# A strand and a helix against a YokE-like PH domain protein

An arginine on one of the target's helices lay at the heart of this site, its long side chain sharing a pocket with leucines and isoleucines. The target was a YokE-like PH domain-containing protein from Actinomycetota, and the binder was a 74-residue minibinder. Every structure and binding outcome described here was computed, not measured.

Target sequence: MSPPVTTLTSMGWIANLKAKRADKAALNEYNRLHDIWQEDVDTLKKLITVFTAASNGEDSVPNTLMQKPNERTLWTATGIFHETGRTPSQYVGGSSGVSIPIGGGIRFRVGAMKGQVIPGEELQVDKDQGVIMLTTERLIFTGPIKTQEWNFDKLLQLSTNEDESDYFISVSNRQKTSGVRFDPATGREFNRFLGSATAVNEHGYEALLKELHAIEKRIYEEEPKLTPPSTQSSLQ

Starting binder: RTLVVTLTITTDPDGTRWFTWRFRRVDEADAARIPPFEYDDEDEDGRTLTIRMVGLEALAFLLQSLWDLRRFLR

Predicted complex (target, then binder):
């Protein structure tokens, strides 16, 4: 026997309840996506402001250190410095035959990758807590125990985890991998400022600002939109 | 010199994803020998996405990918 057409009694009430719960879930997801989008917009506006000021010779952080010629301070935060512990050097080979979804249906074939240093498999030891300063030339950590400098001219590799809170930095003039850790909101801001500072160091302010404005156009086109609720499908 | 940016996305055994940008700086003659874009094909068991960009496109790729990280978390 086919189920009867839903009535206003028991089956209509259940269907209406399920539709209302689905609409609430869609609204919650929209709000979450919109909050993320708004954070990205706010960070982008801050980037444009700070790098525009730097292009005009203005520091965005009070400068307490000897600057190189045309070096501008851009950003600062508190964070944890970490560094590779004392262990023998070792290499990890690539994994075989693993397909990784990354969204949008994209998947990868894992090939053999030899000589690769894999983040999260290195022994990292928290060494200090202090102030991180970002300039157009370098990243500087200053704490009661350690002072560490990473020059963009020597930058080889930057790695971060998926919540963008933990960073591993490799430079050509140091053998140990080291890095910084933040709370996630600070880390997400740091990542965008670091990438932008690297871009200025490599290609100058005009190239960076052009790309930031291109990102700005894309971001406004990507504003999340609320999907029409399921109740618009002729069920009142 | 010419910038080459490689983004690699890997997944740890515990499911945590890592994003790694590698930077190479090559002279103009060597840059002419590098394909301007490279993308590894994915199979069912892939744990690694690799994308490489050269020149001014590498700058745009570096910057655009920073905002795309949030989409990979969805």

That arginine was Arg192, and the binder's second helix placed Leu66 and Trp67 against it. Alongside, the binder's second strand, from Arg17 to Arg25, paired backbone to backbone with the target's stretch from Leu156 to Glu162. Each variant was made from, and compared with, the best design so far, called the incumbent.

## The second helix and positions away from the contact surface

Changing Asp43 to Thr and Gln64 to Arg left predicted binding about the same, so the starting design remained the incumbent. Loop position 43 had no steady target contact in either form. On the helix, Gln64 had rested against target Ile215 and hydrogen bonded to target Arg218. The arginine formed a salt bridge with target Glu211 but sat near the positive Arg218, so attraction and repulsion may have cancelled.

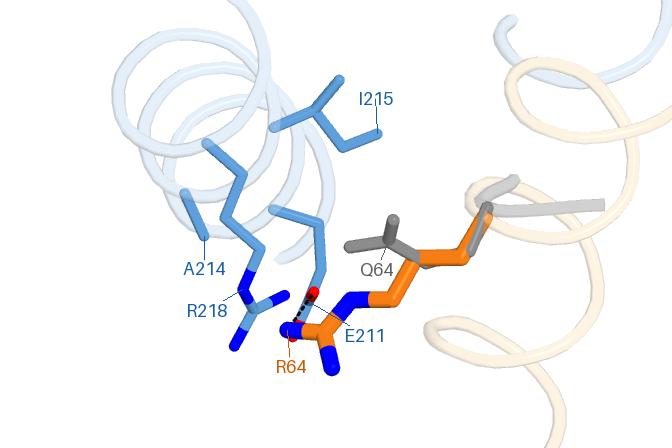
Gln64 to Arg near target Glu211, Ile215 and Arg218, with the old side chain gray, the new one orange and target residues blue. Each close-up shows one of several predicted models, with close polar atoms joined by dashes; the description keeps to bonds found in a majority of the models.

The complex bearing Arg70 to Gln was likely no tighter or looser, and the change was dropped. This helix arginine had touched target Ile36 and bridged to target Glu39 and Asp40, while lying near the target's Arg188 and Arg192. In a shifted pose, glutamine only grazed target Glu162. Relief from repulsion may have offset the lost salt bridges.

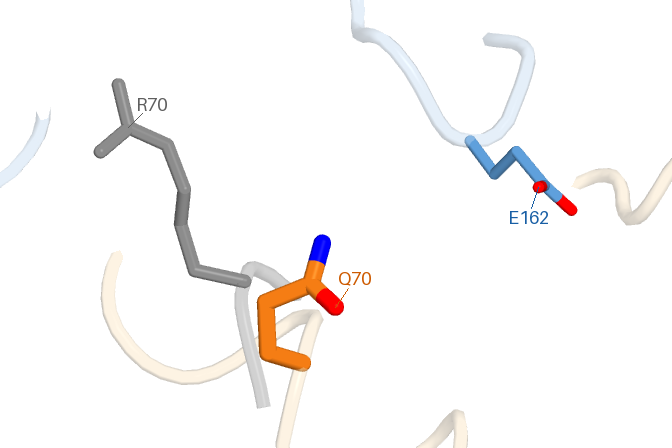
Arg70 to Gln with target Glu162, the old binder laid onto the new pose.

In silico, Ile9 to Met with Phe72 to Glu did not appreciably alter affinity. Neither position, on the first strand and second helix respectively, held a steady target contact before or after. The pose moved and binder Trp21 lost its packing against target Leu158, at no evident net cost. Neither change was kept.

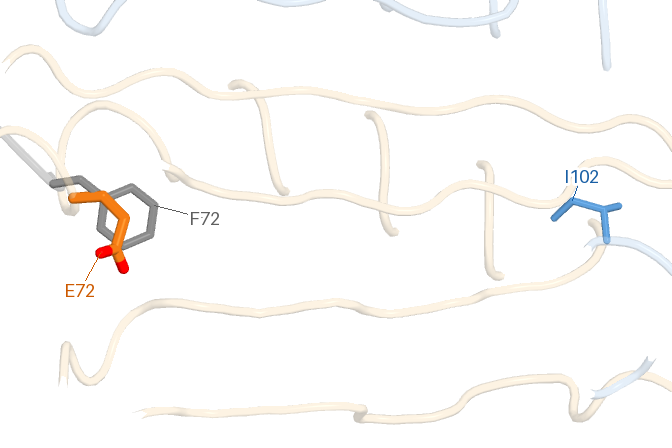
Phe72 to Glu, shown with target Ile102.

The Asp41 to Thr variant's predicted affinity increased, and it became the incumbent. This third-strand position had no lasting contact with the target as either residue. As the pose adjusted, binder Phe19 gained packing against target Thr160, while binder Phe23 lost it against target Leu156. Threonine's branched side chain suits strands and may have steadied the sheet, but the contacts alone did not explain the gain.

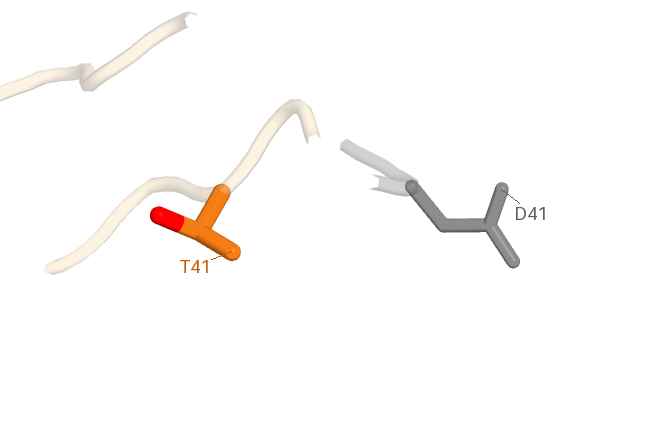
Asp41 to Thr, the old binder laid onto the new pose, with no target residue close enough to draw.

With Asp12 to Gln and Trp67 to Phe, the binder was predicted to bind worse, and the pair was discarded. First-strand position 12 made no steady contact either way. Phenylalanine kept tryptophan's contacts with target Asp40, Leu44, Leu47, Arg192 and Ile215, but the smaller ring missed Thr43 and Ile219. Binder Gln64 also lost its hydrogen bond to target Arg218. This variant alone could not show which change was responsible.

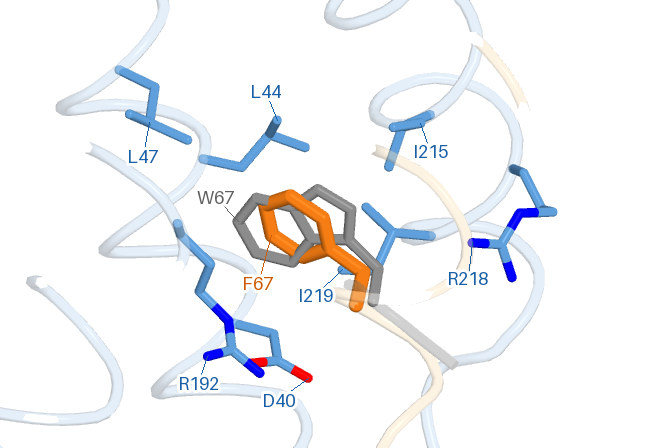
Trp67 to Phe among target Asp40, Leu44, Leu47, Arg192, Ile215 and Ile219.

## The paired strands and the helix face

Changing Trp21 to Arg weakened predicted binding. The backbone pairing with target Leu158 survived, but the side chain left target Thr160 and hydrogen bonded to target Asn191. Further along the strand, binder Arg25 lost its hydrogen bonds to the target backbone. A flexible, charged side chain probably seated this strand less well than the broad ring, and tryptophan stayed.

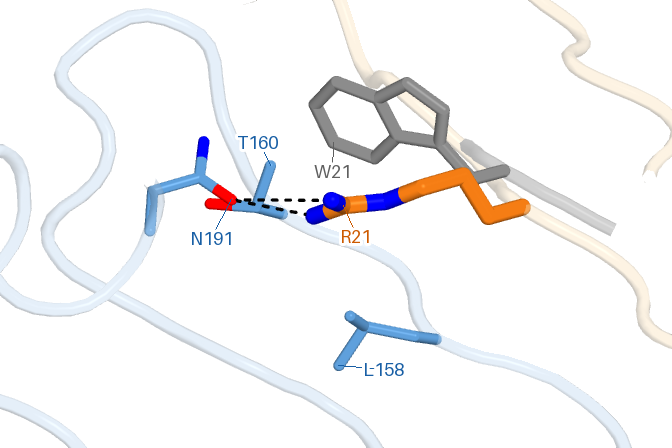
Trp21 to Arg beside target Leu158, Thr160 and Asn191.

The complex bearing Ala60 to Asp was likely far looser than the incumbent's. Alanine's methyl group had fitted against target Glu211, and aspartate put a negative charge beside that acid. Repulsion plausibly displaced the helix, since binder Leu63 and Leu66 lost their packing against target Ala199 and Arg192, respectively. Alanine was retained.

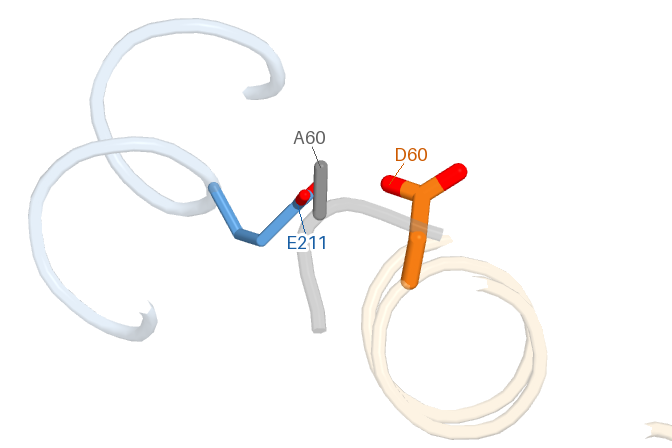
Ala60 to Asp next to target Glu211.

In silico, Leu3 to Val with Phe19 to Tyr lowered affinity sharply, and neither was kept. On the first strand, valine still touched target Glu202. On the second, tyrosine preserved the backbone bond to target Thr160, but its packing moved from that residue to target Glu162. Binder Arg25, Leu63 and Gln64 each lost some packing as well. Both changes were chemically modest, and their effects could not be separated.

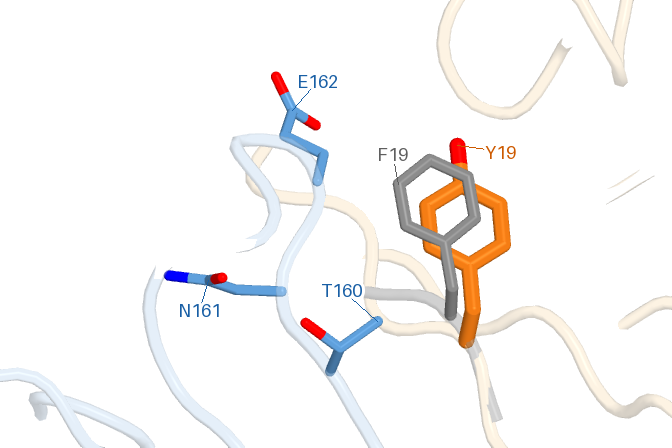
Phe19 to Tyr alongside target Thr160, Asn161 and Glu162.

For Leu63 to Phe with Leu66 to Ala, computed affinity decreased greatly. Leu63 had nestled among target Ala199, Leu208 and Glu211, whereas the bulkier ring met Ser196 and Ile215. Alanine kept the backbone hydrogen bond to target Arg192 but gave up leucine's packing against it and Asn191. Enlarging one side chain while shrinking the other probably spoiled the helix's fit, and both leucines stayed.

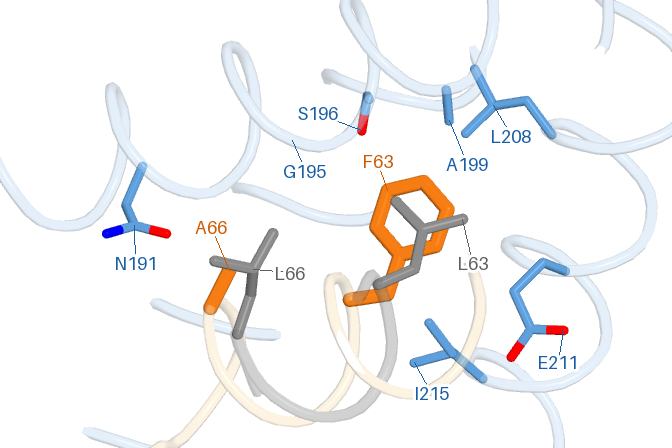
Leu63 to Phe and Leu66 to Ala, with target Asn191, Ser196, Ala199, Leu208, Glu211 and Ile215.

## The rim and the pocket

With Asp12 to Ile alone, the binder was expected to bind worse. Aspartate had made no steady target contact, and isoleucine merely brushed target Ile106. Packing shifted along the binder's second strand, where Trp18 and Phe23 gained contacts and Phe19 no longer rested on target Thr160. The aspartate, which was retained, may have supported the binder's own fold, though the contacts gave no clear explanation.

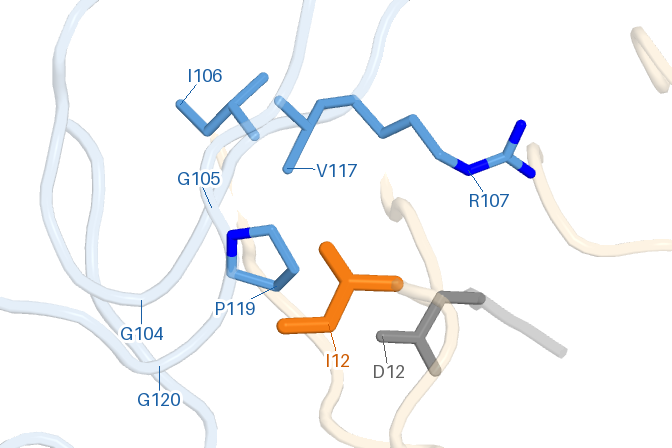
Asp12 to Ile near target Gly105, Ile106, Arg107 and Pro119.

Changing Leu56 to Gln and Arg71 to Lys left modelled binding essentially unchanged, so the incumbent stood. Leu56, early in the second helix, had leaned on target His203, which glutamine hardly reached. Near the other end, lysine reproduced arginine's salt bridge to target Glu222 and its proximity to target Arg218, suggesting that either positive side chain could serve.

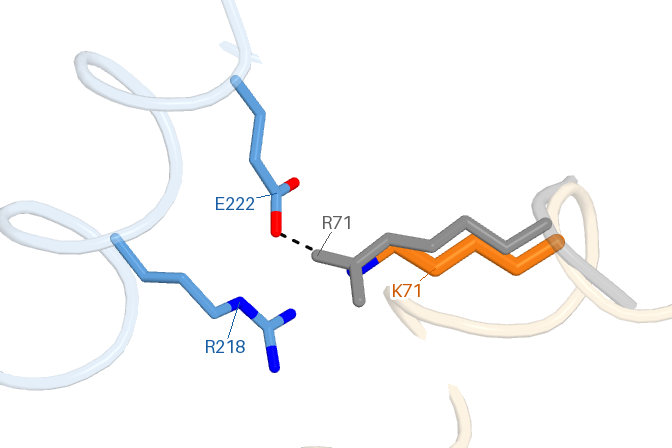
Arg71 to Lys with target Arg218 and Glu222.

The complex bearing Leu56 to Asn was likely looser, and the change was set aside. Asparagine scarcely touched target His203, but that had also been true of glutamine, so the lost packing was not a sufficient explanation. This time the pose moved, and binder Arg70 approached the like charge of target Arg192. Asparagine is less suited to helices than leucine or glutamine, which may account for the difference.

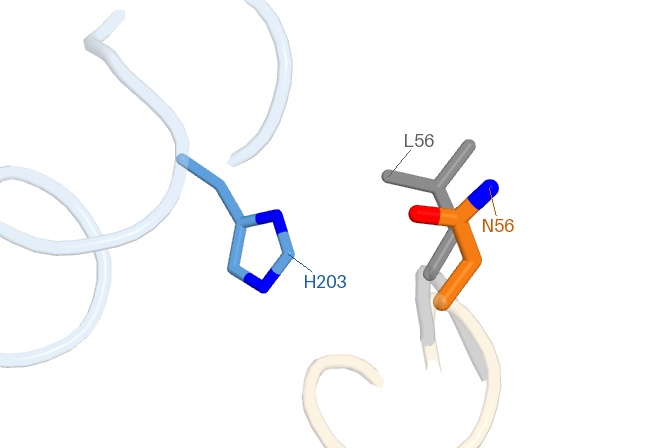
Leu56 to Asn beside target His203.

In silico, Asp43 to Thr with Trp67 to Phe raised affinity, and both joined Thr41 in the new incumbent. Position 43 still lacked a steady contact, and phenylalanine again occupied the pocket without reaching target Thr43 or Ile219. Binder Phe23 gained target Thr198, binder Leu59 gained target Glu211, and binder Leu63 traded target Ala199 for Ser196. The smaller ring may have let its neighbours settle, but neither change was tested alone. The result also suggested that the earlier loss with Phe67 owed something to replacing Asp12.

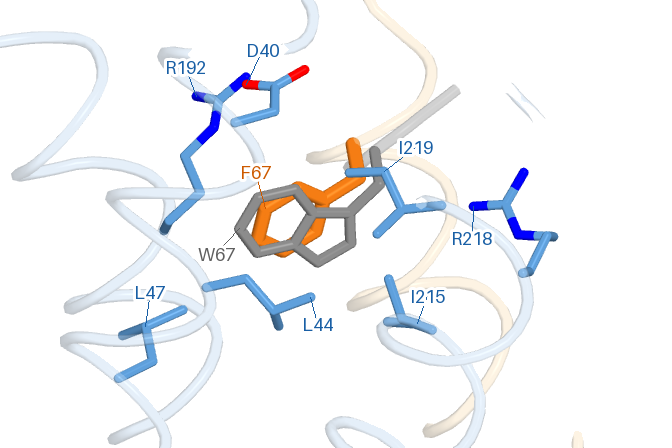
Trp67 to Phe with target Asp40, Leu44, Leu47, Arg192, Ile215 and Ile219.

## Around target Glu202 and along the sheet

For Leu3 to Phe with Arg25 to Glu, predicted affinity fell steeply, and both were dropped. Phenylalanine still lay against target Glu202. Arg25 had formed a salt bridge with that acid, touched target Asp153 and hydrogen bonded to the backbone of target Phe152 and Leu155. Glutamate kept none of this. Reversing the charge between acidic residues was the likelier cause, although the larger ring could have contributed.

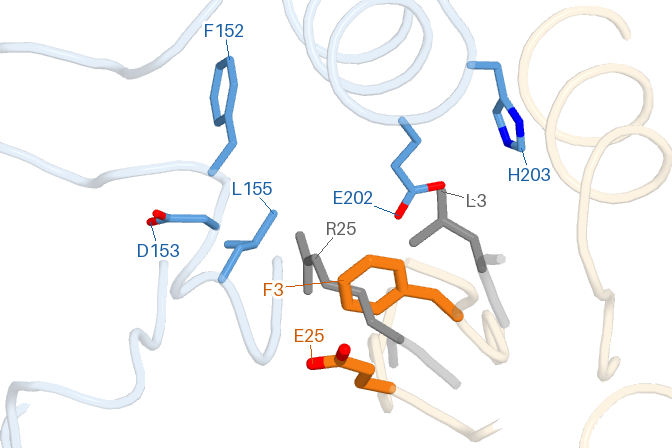
Arg25 to Glu and Leu3 to Phe near target Phe152, Asp153, Leu155 and Glu202.

With Trp21 to Tyr and Leu69 to Glu, the binder was predicted to bind worse. Tyrosine maintained the backbone pairing with target Leu158 but lost the packing against target Thr160, as arginine had. On the helix, Leu69 had touched target Glu164, while glutamate lay against target Ile36 instead. The smaller ring, repulsion from Glu164 or both could have been responsible, and neither change was carried forward.

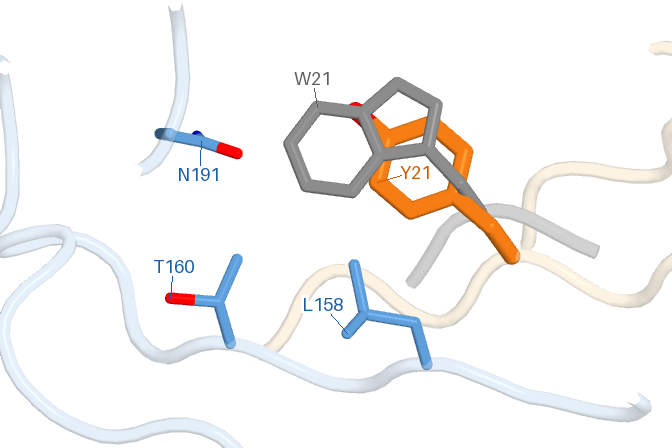
Trp21 to Tyr beside target Leu158, Thr160 and Asn191.

Changing Thr20 to Gly and Leu66 to Ala greatly weakened predicted binding. Threonine had rested against target Gln157 and hydrogen bonded to target Ser159, whereas glycine only skimmed that strand and probably made the binder's own more flexible. Alanine still met target Arg192 but lost Asn191. Both variants containing Ala66 fared badly, though neither isolated it, and the incumbent stayed.

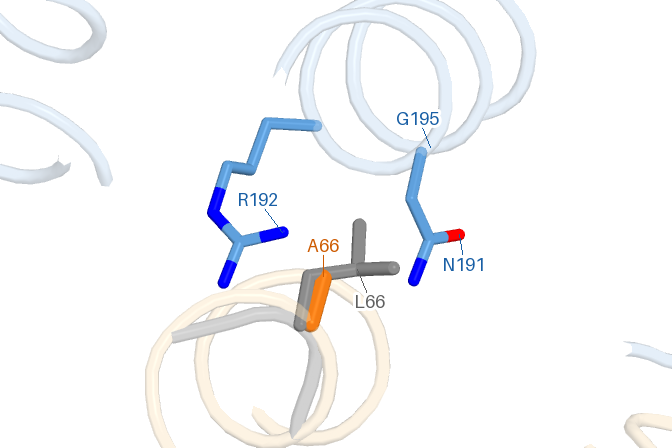
Leu66 to Ala with target Asn191, Arg192 and Gly195.

The complex bearing Leu3 to Arg was likely much looser. Leucine had simply rested against target Glu202, and arginine added a salt bridge to it and a hydrogen bond to the backbone of target Phe152. However, binder Arg25 lost its own bond to Phe152, and binder Phe19 and Phe23 lost packing as the pose shifted. The arginines appeared to compete for one site, so the new contacts may have come at the expense of better ones. Leucine was retained.

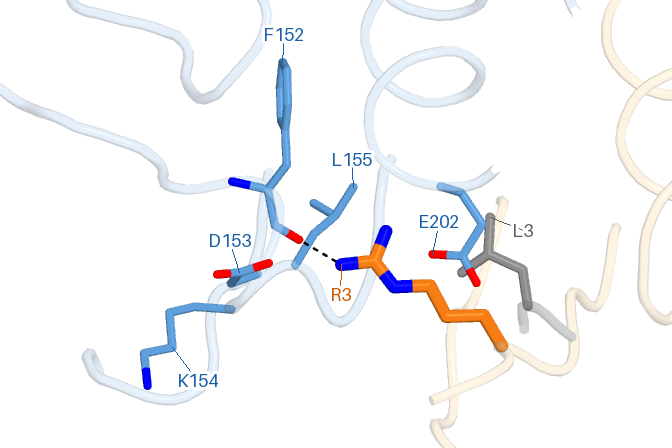
Leu3 to Arg near target Phe152, Asp153, Leu155 and Glu202, the old binder laid onto the new pose.

In silico, Arg1 to Gln with Pro35 to Ser made little difference to affinity, and the pair was not adopted. In the incumbent, Arg1 only grazed target Glu202 and His203, and glutamine likewise brushed Glu202. Position 35 had no steady contact in either form. Binder Phe23 lost its contact with target Thr198, but the two loop positions apparently contributed little.

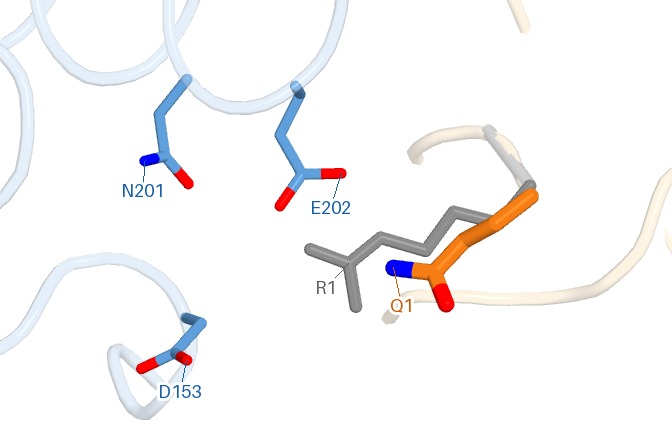
Arg1 to Gln with target Asp153, Asn201 and Glu202.

## The whole interface

The best design overall carried Asp41 to Thr, Asp43 to Thr and Trp67 to Phe. It was predicted to bind far better than the starting design, and its interface was modelled with confidence.

Final binder: RTLVVTLTITTDPDGTRWFTWRFRRVDEADAARIPPFEYDTETEDGRTLTIRMVGLEALAFLLQSLFDLRRFLR

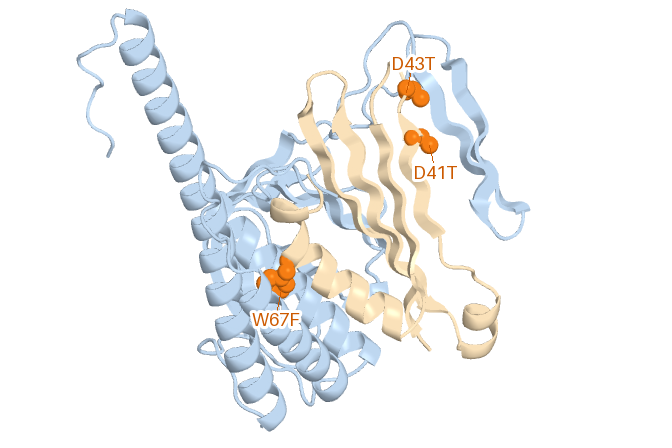
The whole final complex, with the target pale blue, the binder pale orange and the side chains that differ from the start as orange spheres.

The predictions favored a binder that paired a strand with the target's sheet and laid a largely hydrophobic helix face beside it. On the strand, they favored keeping Phe19, Thr20 and the broad ring of Trp21, with Arg25 reaching target Glu202 and the nearby backbone, and an uncharged Leu3 alongside. On the helix, they favored Leu56, a small neutral residue at 60, leucines at 63 and 66, and an aromatic ring at 67 in the pocket by target Arg192. Away from the contact surface, they favored Asp12, Thr41 and, in combination with Phe67, Thr43. The preferences at binder positions 19, 20, 25, 43, 63, 66 and 67 rested on paired changes and were less certain.

The predictions disfavored an acid facing target Glu211 or Glu202, another arginine crowding binder Arg25, asparagine at binder position 56, and variants that stripped or resized the helix's central leucines. The charged binder positions 1, 70 and 71 tolerated the polar replacements tried, and adding a salt bridge did not by itself improve predicted binding.